Engineer: The target is the damage-inducible protein DinB from Shouchella. Its sequence: MNAQAHRLYDYHVWANNKVFAHLNAQEEGLLTRQVTSVFSSIAEVLTHIYTADITWLNVMQGKNFNEIVEIKTEKSKQVAGAPLAVYQEAYQEIAQNFRQFFAANDLSRPIEIEHRRFGKLVCPLEDLVFHVANHGTYHRGNITAMLRQLGLTGVPTDYVFFKYL

The starting design is an 86-residue minibinder: RPLTEEEHEARGEMNDELDMLKAALALNLSPEERAEIQREAEIFEEILTENGGHLSEELLALYRRGKENGDDIRDVVLEYAARRAQ

Predicted structure:
Amino acid sequence: MNAQAHRLYDYHVWANNKVFAHLNAQEEGLLTRQVTSVFSSIAEVLTHIYTADITWLNVMQGKNFNEIVEIKTEKSKQVAGAPLAVYQEAYQEIAQNFRQFFAANDLSRPIEIEHRRFGKLVCPLEDLVFHVANHGTYHRGNITAMLRQLGLTGVPTDYVFFKYL
Amino acid sequence: RPLTEEEHEARGEMNDELDMLKAALALNLSPEERAEIQREAEIFEEILTENGGHLSEELLALYRRGKENGDDIRDVVLEYAARRAQ
């Protein structure tokens, strides 16, 4: 068992839940309010984090590119434009699936990934878990920046706050 | 004037690729590779942020054909950028 990977994933879930709690306290329509960014709204960021998590779990499970594209596309459509509660349920489901995967697999096991542009990467499964948590952190920063553009407070999700729990 | 479902789908693929391009800038790249990747990321950022987030019909047409042909979203966007630069 890799305690660091499990801890970082727990952080990822905790941080997402902080974002959901903050958004749930805001007025209706916030998720789809347009901002000038590579993401047009907070909802687009939530969809992006969700489908990236789905993508990486399916990579870890050994699925091929076409399978992953189909799953990602279907899951994206299910949450796009949905109320916050639908996003929250979707995030709970993917977190449960990750934890089932952790329970059934040795995260030190190597996996090979190939990208058309960057070539082959061989790394342990735990590195992909680190990526999922870091990717989420990066884009949660986007959500805070969007909230600030809209005149609202950001969401404090610094890792150190998770450590004080 | 909400974005269409197709626009959201294409934008999602573009943001996935933009993530990869930005991540690649952290690698030990040659100056030529870094410049190429940075230019590509700038193209994606410009298209994603311009025009209120709406995608041109020309880009959407290329996107649809790319889906039929199995083309990478990167190649679709770079082809579009090349056409509008002419």

Where does it sit?

Analyst: Its first two helices lie against a site that includes the target's S37 to S40 loop, the helical residues E44, H48, K72, H135 and H139, and the stretch from H115 to F118. Every structure and binding outcome here is computed, and none is measured.

Engineer: The first trial changes the binder by R11→M/E40→D. How does it fare?

Analyst: The pair is predicted to be very harmful. In the starting design, R11 in helix 1 hydrogen-bonds to the backbone of target V38 and forms a salt bridge with target E44, while E40 in helix 2 pairs with target R117. Methionine lacks arginine's charge and hydrogen-bond donors, and aspartate has less reach than glutamate. The variant cannot be placed reliably on the target, and the blame cannot be divided between the changes. The start remains the working design.

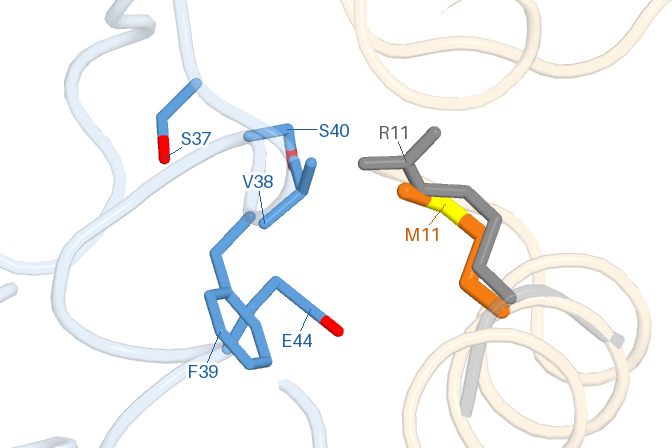
R11→M beside target V38, S40 and E44, with the old side chain gray, the new one orange and target residues blue. Only one of the repeated predictions is pictured each time, with dashes for its possible hydrogen bonds; only those that persist from model to model count as bonds in the text.

Engineer: What about N15→I, also in helix 1?

Analyst: That is predicted to be harmless, with no real gain, so it is not kept. N15 hydrogen-bonds to the backbone of target V38 and rests against F39. Isoleucine gives up the bond and touches target F39 and H48. Binder E17 gains a salt bridge to target R116, but binder H8 loses target E44, and binder D19 loses its hydrogen bond to target H139. The gains and losses may cancel.

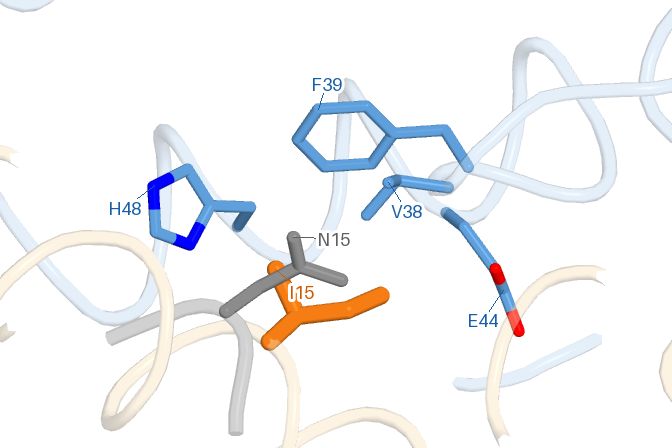
N15→I with target V38, F39, E44 and H48.

Engineer: And N15→L?

Analyst: Leucine is predicted to be helpful and enters the working design. It also gives up the backbone bond, but fits against target V38, F39 and E44, while binder H8 shifts from target E44 to A80. A nonpolar side chain suits the valine and phenylalanine here. Since isoleucine brings no gain, shape probably matters too: leucine branches farther from the backbone and sits more comfortably in a helix.

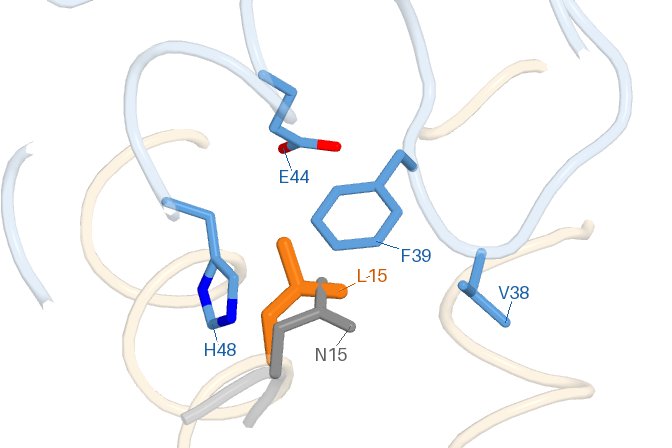
N15→L with target V38, F39, E44 and H48.

Engineer: Does A24→M make a difference?

Analyst: It looks harmless in the prediction, but no better, and alanine stays. A24 in helix 1 already touches target F118. Methionine reaches target R117 as well, and binder E17 and M20 also pick up that arginine, while binder E5 loses a salt bridge to target K77. There seems to be room for a longer side chain but little reward.

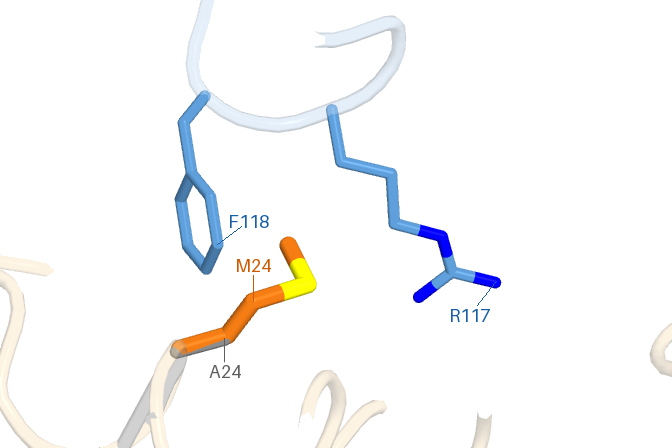
A24→M near target R117 and F118.

Engineer: What does E58→A do, in helix 3?

Analyst: The predicted effect is neutral. Neither glutamate nor alanine makes lasting contact with the target from here, which probably explains it. The working design keeps E58.

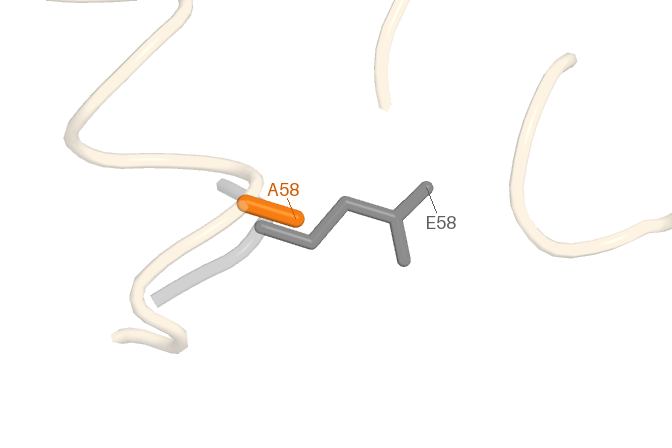
E58→A, with no target residue near enough to be drawn.

Engineer: Back at position 15, how does L15→E compare?

Analyst: It is predicted to be strongly harmful, so leucine stays. Of leucine's partners on the target, V38, F39 and E44, glutamate still lies against only F39, and it brings a negative charge close to E44. Binder H8 also loses target A80. Repulsion and lost nonpolar contact are the likely costs, since all the uncharged residues tried here do much better.

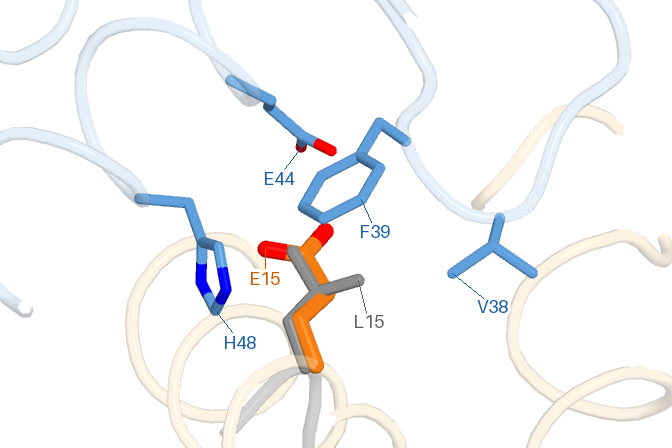
L15→E with target V38, F39, E44 and H48.

Engineer: The next trial combines L48→F/R74→A. What happens?

Analyst: Together they are predicted to be very harmful, and both are dropped. In helix 2, phenylalanine touches target V38 just as L48 does. In helix 4, R74 sits near the like charge of target R117, whereas alanine only grazes target R116. Removing a repulsion would ordinarily help, so these contacts do not explain the loss, and neither change can be singled out.

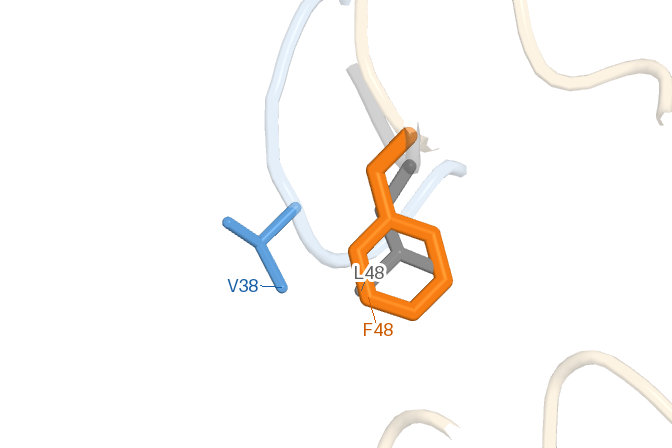
L48→F beside target V38.

Engineer: What about D19→K, in helix 1?

Analyst: The prediction marks it as severely harmful, and D19 stays. The aspartate hydrogen-bonds to the target's H48, H135 and H139. With lysine, no dependable binding arrangement emerges. A compact carboxylate can accept hydrogen bonds from clustered histidines, while lysine is longer, positive and a donor, so the change probably removes a central anchor.

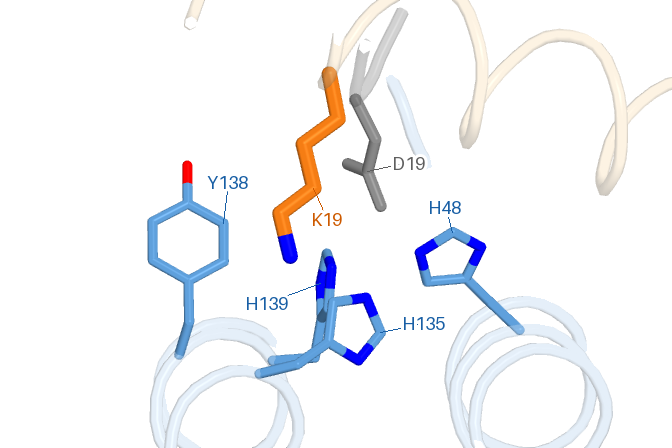
D19→K with target H48, H135, Y138 and H139.

Engineer: And E13→F, on the same helix?

Analyst: This change is predicted to be helpful and is carried forward. E13 has no persistent partner on the target. Phenylalanine lies against target V69 and K72, and binder E9 now meets target T73. The ring can cover both the valine and the hydrocarbon part of the lysine, which plausibly extends the interface onto unused surface.

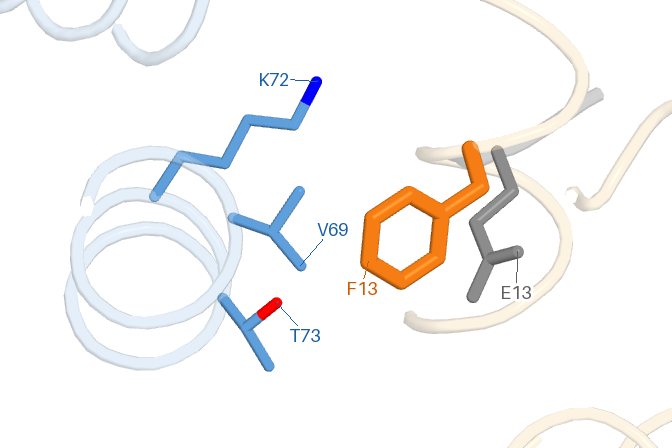
E13→F near target V69, K72 and T73.

Engineer: How does G52→A fare?

Analyst: It is predicted to be harmless, though without benefit, and is not adopted. This loop glycine only brushes target Q34, while alanine contacts target S40. A methyl group against a small polar residue probably adds too little to matter.

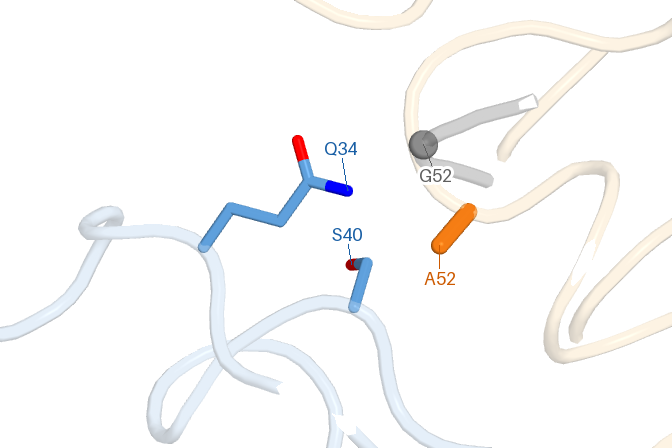
G52→A with target Q34 and S40.

Engineer: What about M20→F?

Analyst: The modelled result is essentially unchanged, so methionine stays. Either side chain reaches from helix 1 to target H115 and F118, and with phenylalanine, binder E36 gains a salt bridge to target R117. Methionine apparently covers these rings well enough already.

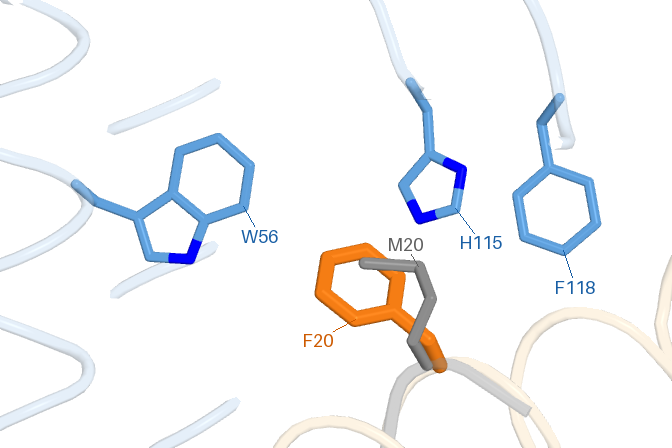
M20→F near target W56, H115 and F118.

Engineer: What comes of H8→W/E33→F?

Analyst: The pair is predicted to be helpful, and both join the working design. In helix 1, H8 touches only target A80, whereas tryptophan spreads across target A43, E44, A80 and G81. In helix 2, E33 has no regular partner, whereas phenylalanine meets target R117 and F118. Binder E36 also pairs with R117, and binder R74 leans against it.

A broad ring suits a patch of small residues like alanine and glycine, and a phenyl ring can lie along an arginine or another aromatic. Either change could be responsible, as neither is tried alone.

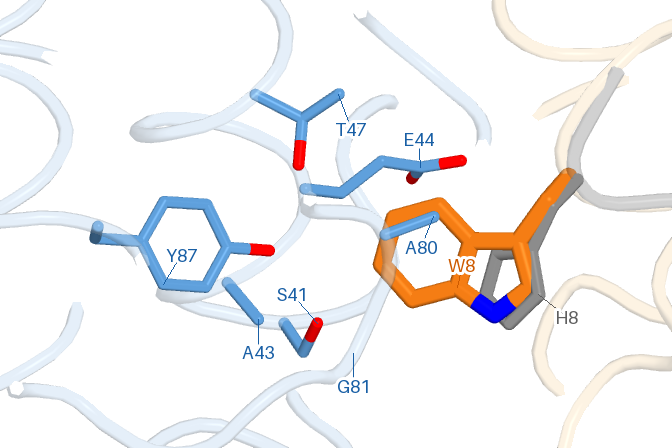
H8→W with target A43, E44, A80 and G81 among its neighbors.

Engineer: What does E40→K do?

Analyst: It is predicted to be harmful, and E40 is retained. The salt bridge to target R117 disappears, and lysine finds no stable partner. Binder F33 and R74 also lose R117, although binder D72 and R74 gain target F65, and R74 meets target R116. Reversing the charge probably unsettles the contacts gathered around R117.

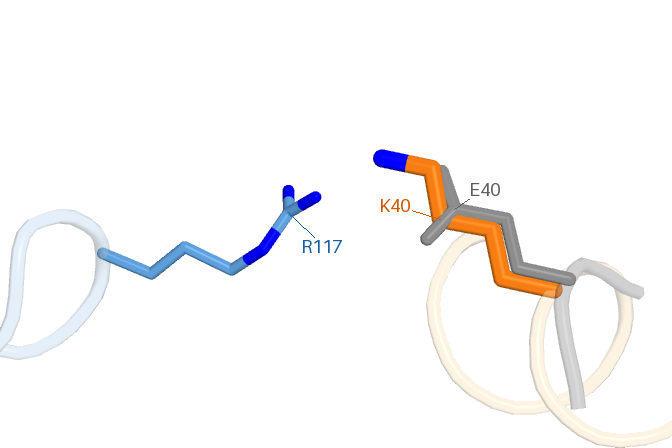
E40→K beside target R117.

Engineer: And D72→E, in a binder loop?

Analyst: Harmless is the prediction, with nothing gained, so D72 stays. Both acids form a salt bridge with target R116, which suggests that this position tolerates a difference in length when the charge is preserved.

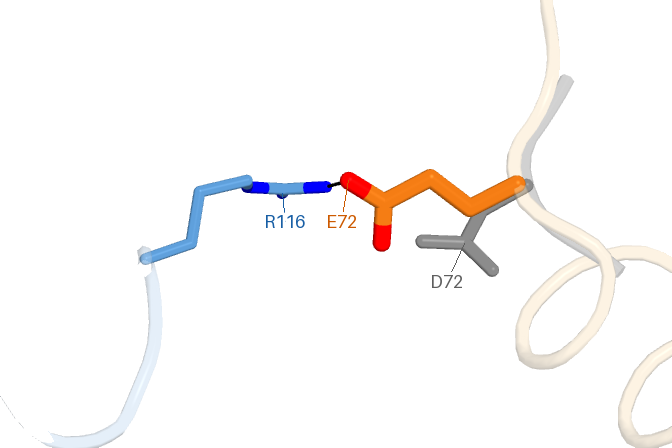
D72→E beside target R116.

Engineer: How about T49→Q, in helix 2?

Analyst: The change is predicted to be neutral and is left out. In the working design, threonine touches target S37, and glutamine reaches V38 as well. Binder L15, L18, E45 and L48 already surround that valine, so further contact may add little.

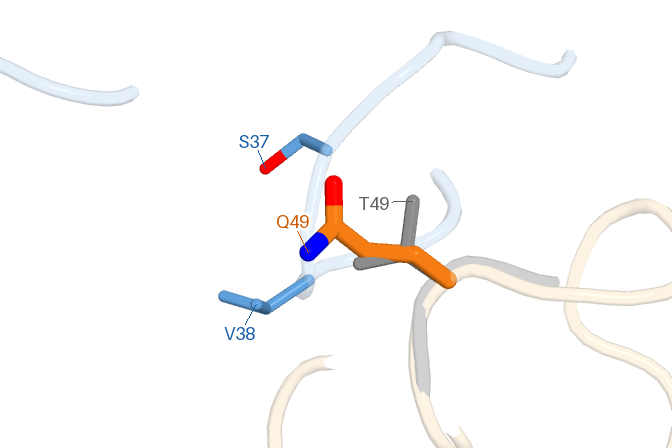
T49→Q with target S37 and V38.

Engineer: What happens with R11→K?

Analyst: Lysine is predicted to be harmless but no improvement, so R11 stays. It preserves the salt bridge with target E44 and hydrogen-bonds to target S40 in place of the V38 backbone. Binder T49 gains target V38, while binder L15 loses target E44. A positive hydrogen-bond donor seems sufficient here. That fits the poor result with methionine, though that variant also carries E40→D.

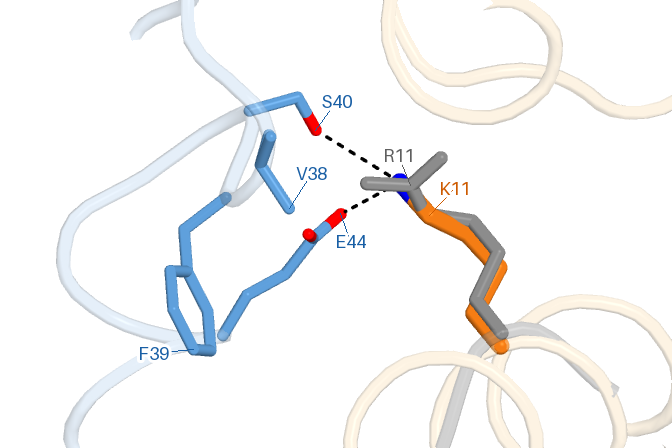
R11→K with target V38, F39, S40 and E44.

Engineer: Which design comes out best overall?

Analyst: The one carrying H8→W/E13→F/N15→L/E33→F. It is predicted to be far better than the start, and its interface is modelled with confidence. Its sequence: RPLTEEEWEARGFMLDELDMLKAALALNLSPEFRAEIQREAEIFEEILTENGGHLSEELLALYRRGKENGDDIRDVVLEYAARRAQ

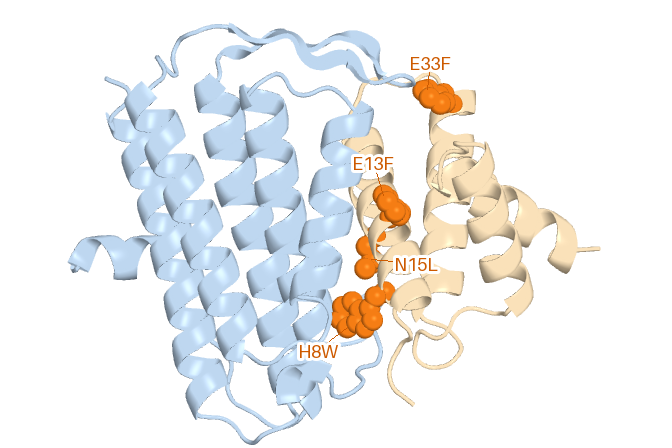
The whole final complex, with the target pale blue, the binder pale orange and side chains that differ from the start as orange spheres.

Engineer: So what does this target want from a binder?

Analyst: The predictions favor a polar core held in place. That means aspartate at binder position 19 for target H48, H135 and H139, arginine or lysine at 11 for target E44, and glutamate at 40 for target R117. Either acid serves at 72, facing target R116. Binder D16 also bonds to target H48 and K72, though no trial tests it.

Around that core they favor well-fitted nonpolar side chains: leucine at binder position 15 against target V38 and F39, phenylalanine at 13 against target V69 and K72, and methionine or phenylalanine at 20 against target H115 and F118. Tryptophan at 8, over target A80 and G81, and phenylalanine at 33, by target R117 and F118, are supported as a pair.

They disfavor an acid at binder position 15, lysine at 19 or 40, and the combinations R11→M/E40→D and L48→F/R74→A. The larger side chains tried at 24, 49 and 52 make new contacts without any predicted gain in binding.